Researcher: The target is a NIPSNAP domain-containing protein from Pseudomonadota. Its site is a mostly helical surface with adjoining loops, and the binder is an 85-residue minibinder.

Target sequence: MNHYLIELYTPNAVWQALPIQERQQYLADVGAAMGGLSNLGVELLTLTEIDTAVDQSSHHRFMGIWRFPNQQARDALLTGIQASGWYDYFDHVNAAGTEGDFQQHLDALAKF

Starting binder: MKKKKLSKKELEKLEKKAEELVEKMSAEIFFDVIFAYLAGGGYEGEDANSPDVKELMELLEEIEVEDILDMLAAGAKSYFRRKSR

The two are predicted to dock like this:
């Protein structure tokens, strides 16, 4: 069963206080640590800046969307993110879910 | 998934070992090995005969998934703290 993770995040003041070279090195280290995630079947669907002109847009500036073959793969990514110190540098929210069905989704909303 | 409760001392040893191993080998290899064991297939990279990689592989074969995630967390935390200095 596919699992999905949506990330929304914004660089915070701690990040912006770092010299540019340190920001670049940290991001390079993140990339090096993540190189093997494809072995777990982790798929990066997109990493992008948020289009803030969209109505009801998030207050965050960046988003990531990920797909996983199982919960264990998702938990490995989340564990790595926390341990890297990411949340010290970025104000961040997660939304996690699984494979959906359109009619079942509408029924769930109606019953809410 | 069967949970096995480790003593505080056993958990500290596991975390310390992860910190040592991520420093002794390429961080990329350390994380690749961890992810291969989380995937359930084991690690078959070119470095599998390296003493440090063998030590990591042997440890990962003896612990539960929850403990492998603890090693990932400890190794990643150590790696990123070292780089921020």
């Amino acid at each position: 069963m596919n699992h999905y993770l949506i990330e929304l995040y914004t660089p915070n003041a701690v990040w912006q206080a770092l010299p540019i070279q340190e920001r670049q090195q940290y991001l390079a280290d993140v990339g090096a640590a993540m190189g093997g995630l494809s072995n777990l079947g982790v798929e990066l669907l997109t990493l992008t800046e948020i289009d803030t002109a969209v109505d009801q847009s998030s207050h965050h500036r960046f988003m990531g969307i990920w797909r996983f073959p199982n919960q264990q793969a998702r938990d490995a990514l989340l564990t790595g993110i926390q341990a890297s110190g990411w949340y010290d540098y970025f104000d961040h929210v997660n939304a996690a879910g699984t494979e959906g069905d359109f009619q079942q989704h509408l029924d769930a909303l109606a019953k809410f | 998934m069967k949970k096995k409760k480790l003593s505080k001392k056993e958990l500290e040893k596991l975390e310390k070992k992860a910190e040592e191993l991520v420093e002794k080998m390429s961080a990329e290899i350390f994380f690749d090995v961890i992810f291969a064991y989380l995937a359930g297939g084991g690690y078959e990279g070119e470095d599998a005969n390296s003493p440090d990689v063998k030590e990591l592989m042997e440890l990962l074969e003896e612990i539960e998934v929850e403990d492998i995630l603890d090693m990932l967390a400890a190794g990643a935390k150590s790696y990123f703290r070292r780089k921020s200095r």

How do they meet?

Modeller: All structures and outcomes here are computed predictions, with no experimental test behind them. Binder helix 2 lies along target Ala32, Ala33, Gly36, Leu37 and Leu40. Binder helix 4 follows the target from Gln72 to Ser84 and also reaches its Tyr26, Asp29 and Val30.

Researcher: What is the expected binding outcome of Leu69→Tyr with Phe80→Asn, both in binder helix 4?

Modeller: Probably greatly diminished binding. Leu69 rests against target Asp75 and Ala76, while Phe80 sits among target Tyr26, Asp29, Val30, Ala33 and Ser84. The variant has no reliable pose. A small amide plausibly cannot replace the ring's packing, though either edit could be responsible.

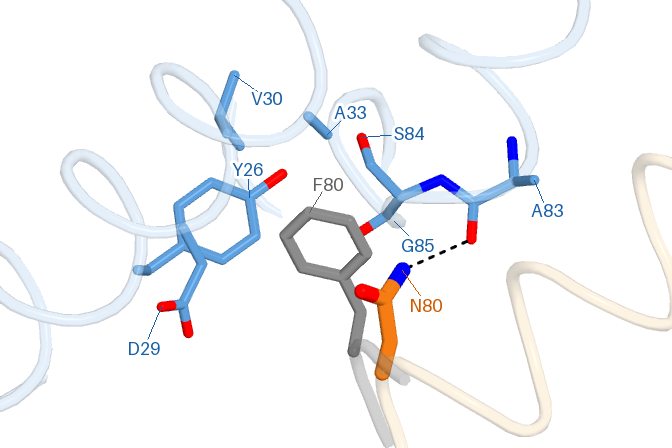
Phe80→Asn near target Tyr26, Val30 and Ser84, with the old side chain gray, the new one orange and target residues blue. The close-ups each come from a single predicted structure, whose polar contacts are dashed; a bond that most other predictions lack is treated as absent in the text.

Researcher: Do Tyr79→Lys and Phe80→Arg reduce the binder's affinity?

Modeller: Yes, predicted affinity falls steeply. Binder Tyr79 normally lies against target Asp29 and hydrogen-bonds to it. Positive charges might seem suited to that aspartate, but the variant cannot be placed with confidence, suggesting that they do not make up for the lost aromatic rings.

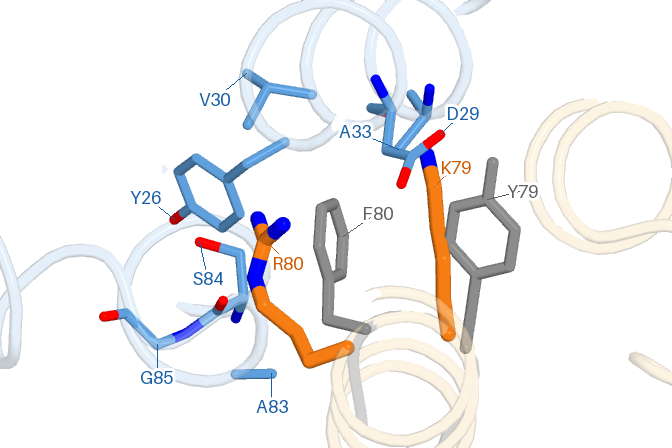
Tyr79→Lys and Phe80→Arg, overlaid on the earlier pose, with target Tyr26, Asp29 and Val30.

Researcher: Does the variant with Phe80→Asn and Lys83→Tyr still hold onto the target as well as before?

Modeller: No, it is predicted to hold on far less well. Binder Lys83, also in helix 4, originally touches target Asp29. No dependable pose emerges, so a new ring there apparently cannot compensate for the one removed at position 80.

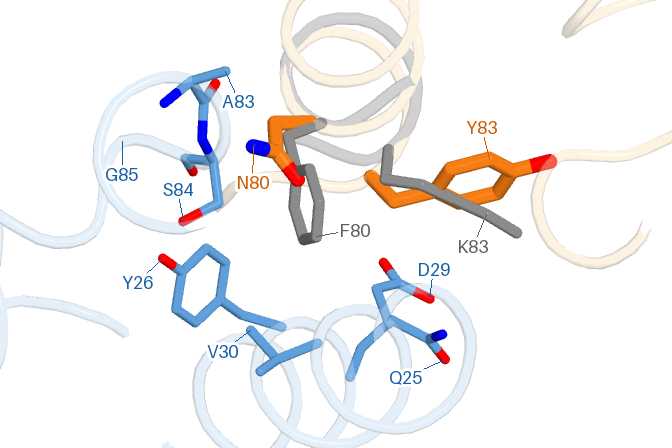
Phe80→Asn and Lys83→Tyr, overlaid on the earlier pose, with target Gln25, Tyr26 and Asp29.

Researcher: What's the binding outcome of Phe31→Tyr with Leu69→Tyr?

Modeller: A large predicted reduction. Binder Phe31, in helix 2, starts against target Ala33, and Leu69 against target Asp75 and Ala76. Both edits add bulk and a hydroxyl, which may fit poorly beside alanines, but there is no trustworthy pose to show it.

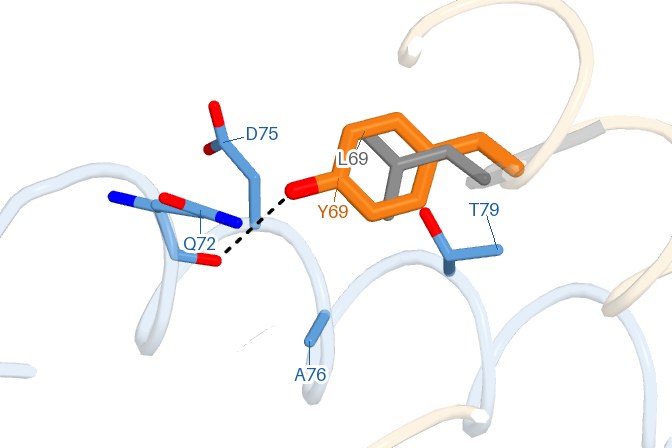
Leu69→Tyr with target Gln72, Asp75, Ala76 and Thr79.

Researcher: What should we expect from Phe31→Leu with Phe80→Lys?

Modeller: Probably much weaker binding. The rings that met target Ala33 and the patch around target Tyr26 are gone, and the binder's placement becomes uncertain. Each variant replacing Phe80 has fared badly, which implicates that ring, although each also carries a second edit.

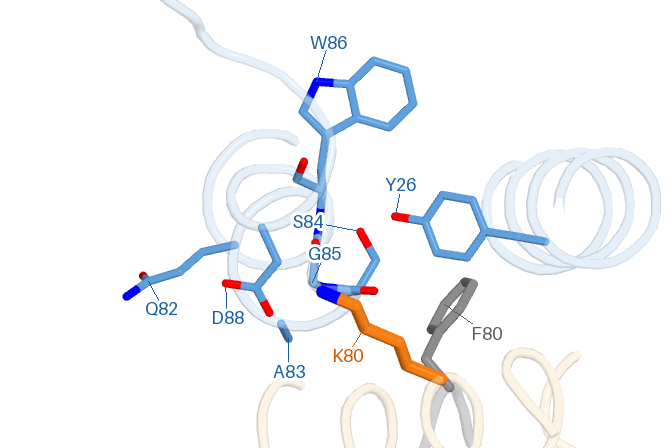
Phe80→Lys, overlaid on the earlier pose, with target Tyr26, Ser84 and Trp86.

Researcher: Does Ala73→Met with Tyr79→Val, both in helix 4, reduce affinity?

Modeller: Yes, computed affinity drops sharply. Binder Ala73 only grazes target Thr79 and Ala83, so methionine adds bulk near the interface, while valine removes the ring that meets target Asp29. Either crowding or lost packing could explain why no convincing pose appears.

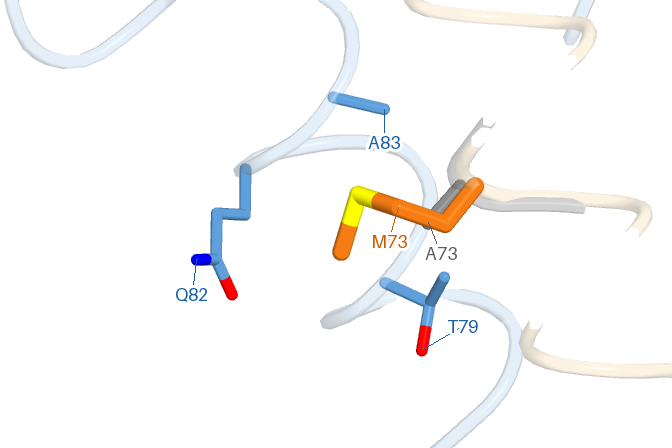
Ala73→Met with target Thr79, Gln82 and Ala83.

Researcher: With Phe31→Met and Asn49→Glu, does the binder hold on as well as before?

Modeller: No, it is expected to hold on less well. Met31 only brushes target Ala33, where phenylalanine packed, although binder Leu38 gains packing on target Gln72. Binder position 49 lies in a loop and makes no lasting target contact with either side chain. The starting design remains the running best.

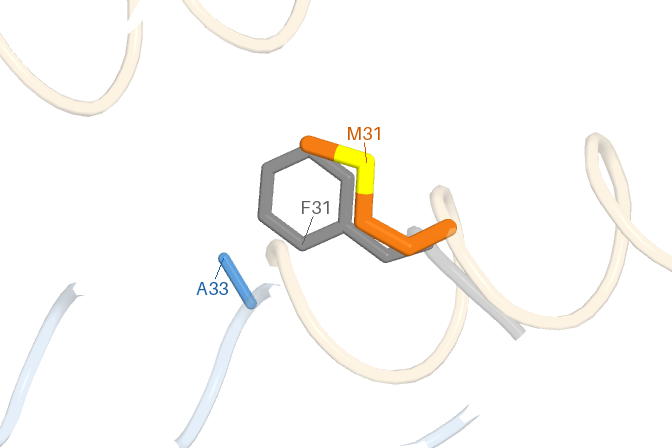
Phe31→Met with target Ala33.

Researcher: What's the outcome of Phe31→Met alone?

Modeller: A predicted improvement, and it becomes the running best. Met31 again only brushes target Ala33, but the pose shifts. Binder Phe35 trades target Gly36 and Leu40 for Val42 and Ala76, binder Asp32 gains target Leu40, and binder Glu28 leaves target Ala32. Flexible methionine may let helix 2 settle differently. The comparison also points to Asn49→Glu as the previous variant's liability, for reasons the contacts don't reveal.

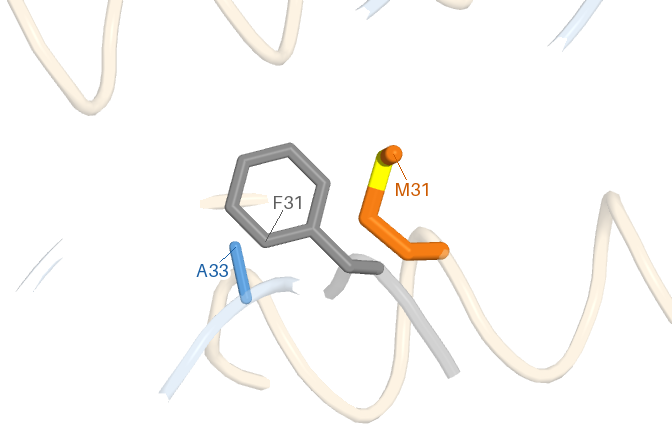
Phe31→Met beside target Ala33.

Researcher: On that background, what is expected of Phe35→Ser with Lys77→His?

Modeller: Probably greatly diminished binding. Binder Phe35 occupies a hydrophobic patch formed by target Leu37, Val42, Ala76 and Leu77, and binder Lys77, in helix 4, leans on target Ala83. The variant lacks a reliable pose. Serine is probably too small and polar for that patch, though the histidine may contribute.

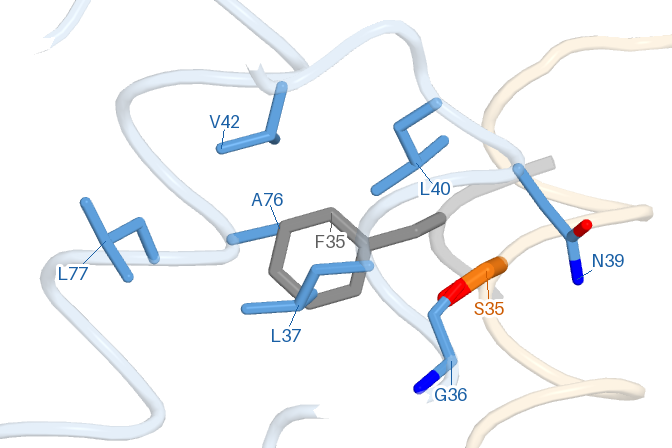
Phe35→Ser with target Leu37, Val42, Ala76 and Leu77.

Researcher: Do Phe35→Met and Ala76→Ile reduce affinity?

Modeller: No, predicted affinity increases. Met35 keeps target Leu37, Val42 and Ala76, gives up Leu77, and adds Leu40 and Ala73. In binder helix 4, Ile76 packs against target Ala83, which alanine scarcely reached, while binder Lys77 loses its packing there. A pliable chain may follow the patch better, and isoleucine may fill a gap, but neither edit is isolated. Both join Met31 in the running best.

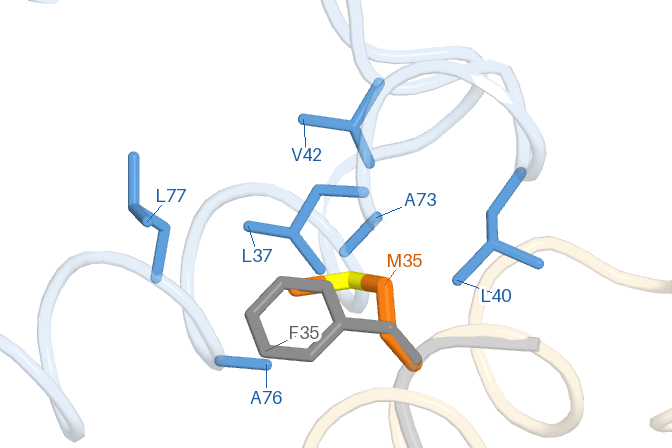
Phe35→Met with target Leu37, Leu40, Val42 and Ala73.

Researcher: Does the variant with Pro51→Glu and Leu69→Val hold on as well?

Modeller: No, its modelled hold is far weaker. Val69 meets target Thr79 instead of Asp75 and Ala76. Binder Met35 loses target Leu40 and Val42, although binder Met31 gains target Leu77 and binder Ile76 gains target Ser84. The shorter valine may seat the helices differently. Binder position 51, in helix 3, has no steady contact either way, but could affect the fold.

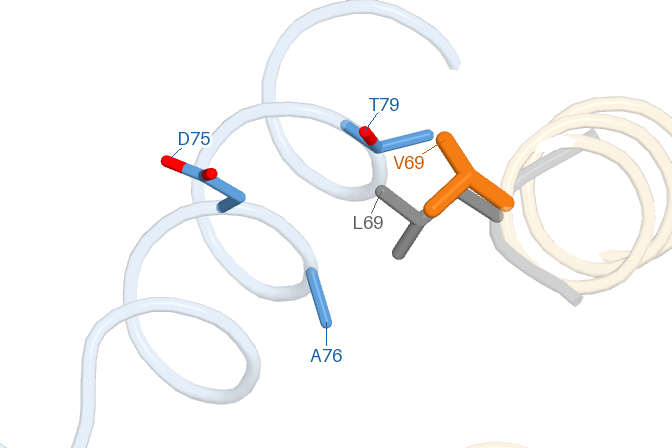
Leu69→Val with target Asp75, Ala76 and Thr79.

Researcher: What's the binding outcome of Val65→Thr with Ile76→Ala?

Modeller: A large computed reduction. Thr65, in binder helix 4, still meets target Gln72, as valine did, while the alanine hardly reaches target Ala83. Added polarity and lost packing may both matter, but these modest contact changes don't explain so large a drop.

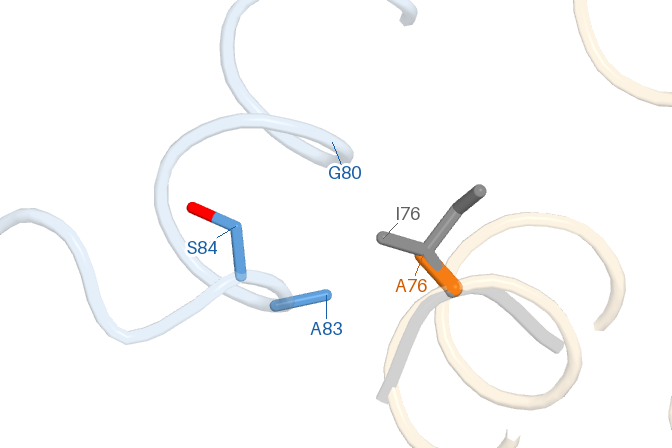
Ile76→Ala with target Gly80, Ala83 and Ser84.

Researcher: What is the expected outcome of the reversal Met31→Phe?

Modeller: Probably much weaker binding. In the running best, Met31 now lies against target Leu37, whereas phenylalanine finds no stable contact. Binder Asp32 loses target Gly36 and Leu40, and binder Met35 swaps target Val42 for Gly36. Binder Ile76 gains target Gly80 and Ser84, apparently without compensating. The rigid ring seems to interfere with how helix 2 sits.

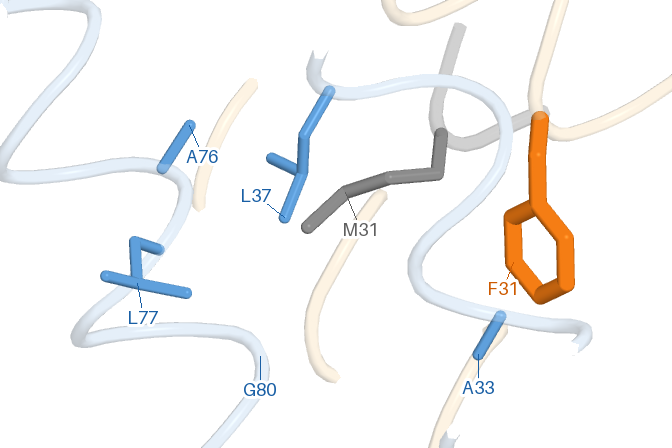
Met31→Phe with target Ala33, Leu37 and Leu77.

Researcher: Does Glu28→Lys with Leu72→Ala lower affinity?

Modeller: Yes, predicted affinity decreases greatly. Leu72, in binder helix 4, covers target Ala76 and Thr79, and alanine keeps neither contact. Binder position 28, in helix 2, only skims the target around Ala32 and Gly35 with either residue, and binder Asp32 loses target Gly36. The missing leucine is the likelier cause, though it isn't tested alone.

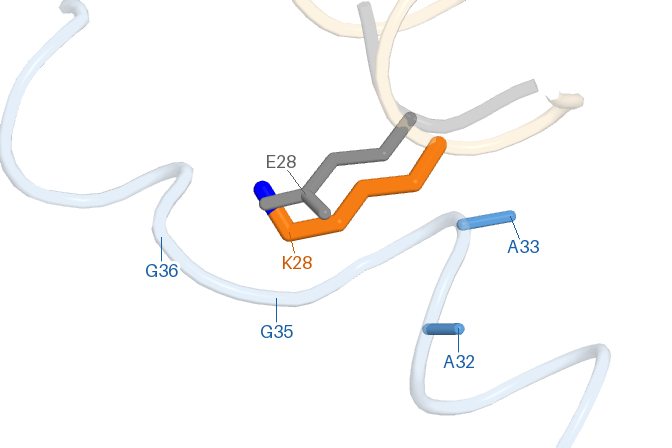
Glu28→Lys with target Ala32, Ala33, Gly35 and Gly36.

Researcher: With Asp32→Asn and Gly41→Val, does the binder still hold on as well?

Modeller: Yes, and it is predicted to hold on better. Asn32, in helix 2, retains target Gly36 and Leu40 and adds a hydrogen bond to the backbone of target Gly35, against which binder Glu28 now packs. Unlike aspartate, asparagine has a side chain that can donate to a backbone carbonyl. In a binder loop, Val41 reaches target Leu40, where glycine made no steady contact. Either edit could supply the gain, and both enter the running best.

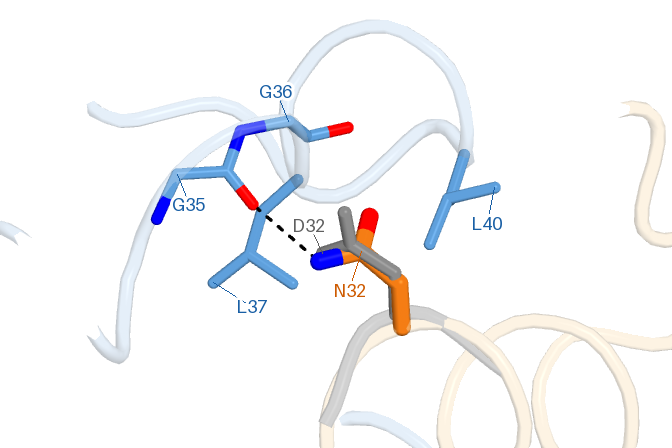
Asp32→Asn with target Gly35, Gly36, Leu37 and Leu40.

Researcher: What's the binding outcome of Lys83→His?

Modeller: No meaningful shift is predicted. Histidine rests on target Asp29 as lysine does, though binder Tyr79 loses its hydrogen bond to that residue's backbone. A full positive charge seems unnecessary here. The running best keeps lysine.

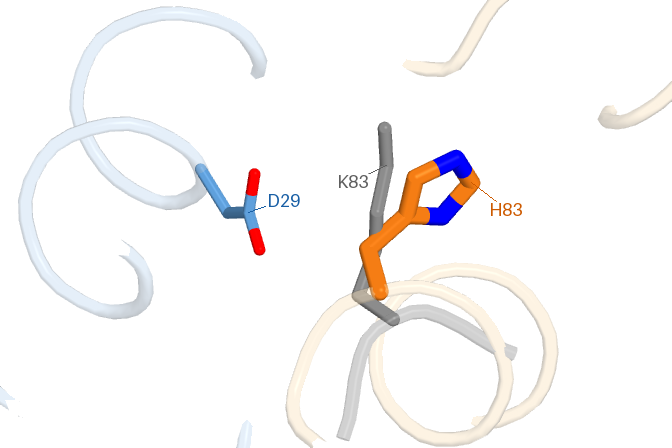
Lys83→His with target Asp29.

Researcher: What should we expect from Glu28→Arg with Ile76→Ala?

Modeller: Probably unchanged binding, so neither edit is kept. Arg28 lies against target Gly35 just as glutamate does. The alanine again has little contact with target Ala83, but binder Lys77 now packs there and may compensate. So losing Ile76 is not always costly, which casts some suspicion on the earlier Val65→Thr, although the backgrounds differ.

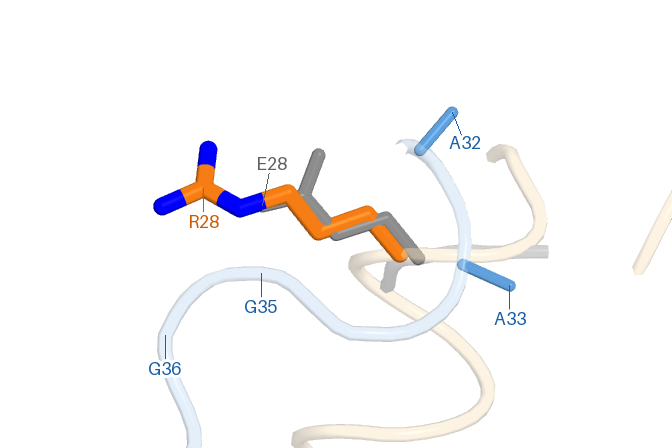
Glu28→Arg with target Ala32, Ala33, Gly35 and Gly36.

Researcher: Do Ile76→Phe and Lys77→Leu reduce affinity?

Modeller: No, modelled affinity seems steady. Phe76 keeps target Ala83 and adds Ala33 and Gly80, and binder Phe80 also gains target Ala33. The new leucine, like lysine, only grazes target Ala83. Meanwhile, binder Asn32 loses target Gly36, and binder Tyr79 loses both its packing and its hydrogen bond with target Asp29. Gains and losses appear to cancel, and the running best stands.

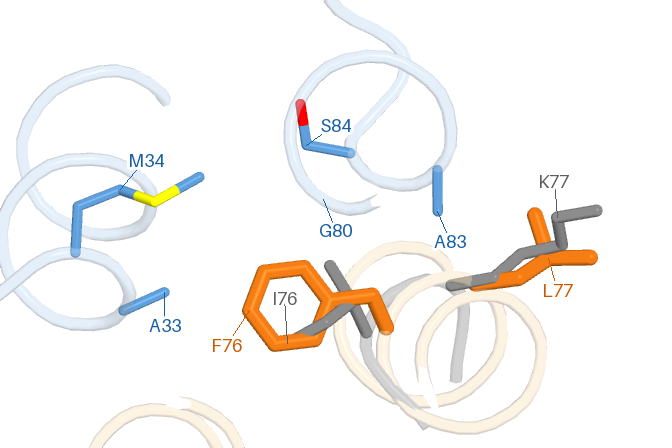
Ile76→Phe and Lys77→Leu with target Ala33, Gly80 and Ala83.

Researcher: Which design is best overall?

Modeller: The one carrying Phe31→Met, Asp32→Asn, Phe35→Met, Gly41→Val and Ala76→Ile. It is predicted to bind far better than the start, and its interface is modelled with confidence.

Final binder: MKKKKLSKKELEKLEKKAEELVEKMSAEIFMNVIMAYLAGVGYEGEDANSPDVKELMELLEEIEVEDILDMLAAGIKSYFRRKSR

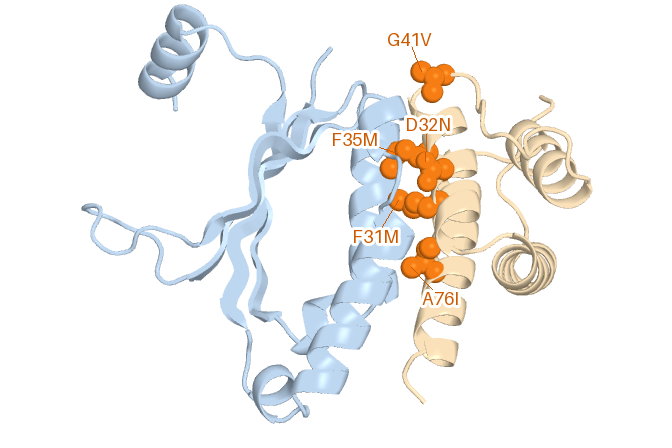
The final complex, with the target pale blue, the binder pale orange and side chains that differ from the start as orange spheres.

Researcher: What does this target want from a binder?

Modeller: The predictions favor well-fitted hydrophobic packing from two helices, supported by hydrogen bonds to the target's backbone. On binder helix 2, methionine over phenylalanine at position 31 is the clearest preference, isolated in both directions. Binder Met35 covers target Leu37, Leu40, Val42, Ala73, Ala76 and Leu77 in the final complex. Binder Asn32 bonds to target Gly35, and Val41 in the following loop meets target Leu40, though these three residues all arrive in paired edits. Binder Leu38 adds a backbone hydrogen bond to target Asn70.

On binder helix 4, the predictions favor keeping Val65 against target Gln72, leucines at 69 and 72 around target Ala76, and aromatic rings at 79 and 80 near target Asp29. Binder positions 28, 76, 77 and 83 tolerate some variation, depending on the accompanying edits.

The changes to avoid, judging from paired edits, are small polar or charged residues at binder positions 35 and 80, loss of the ring at 79, shorter side chains at 69 or 72, and tyrosine at 69. Extra contacts in one place bring no predicted benefit if the binder gives up as much elsewhere.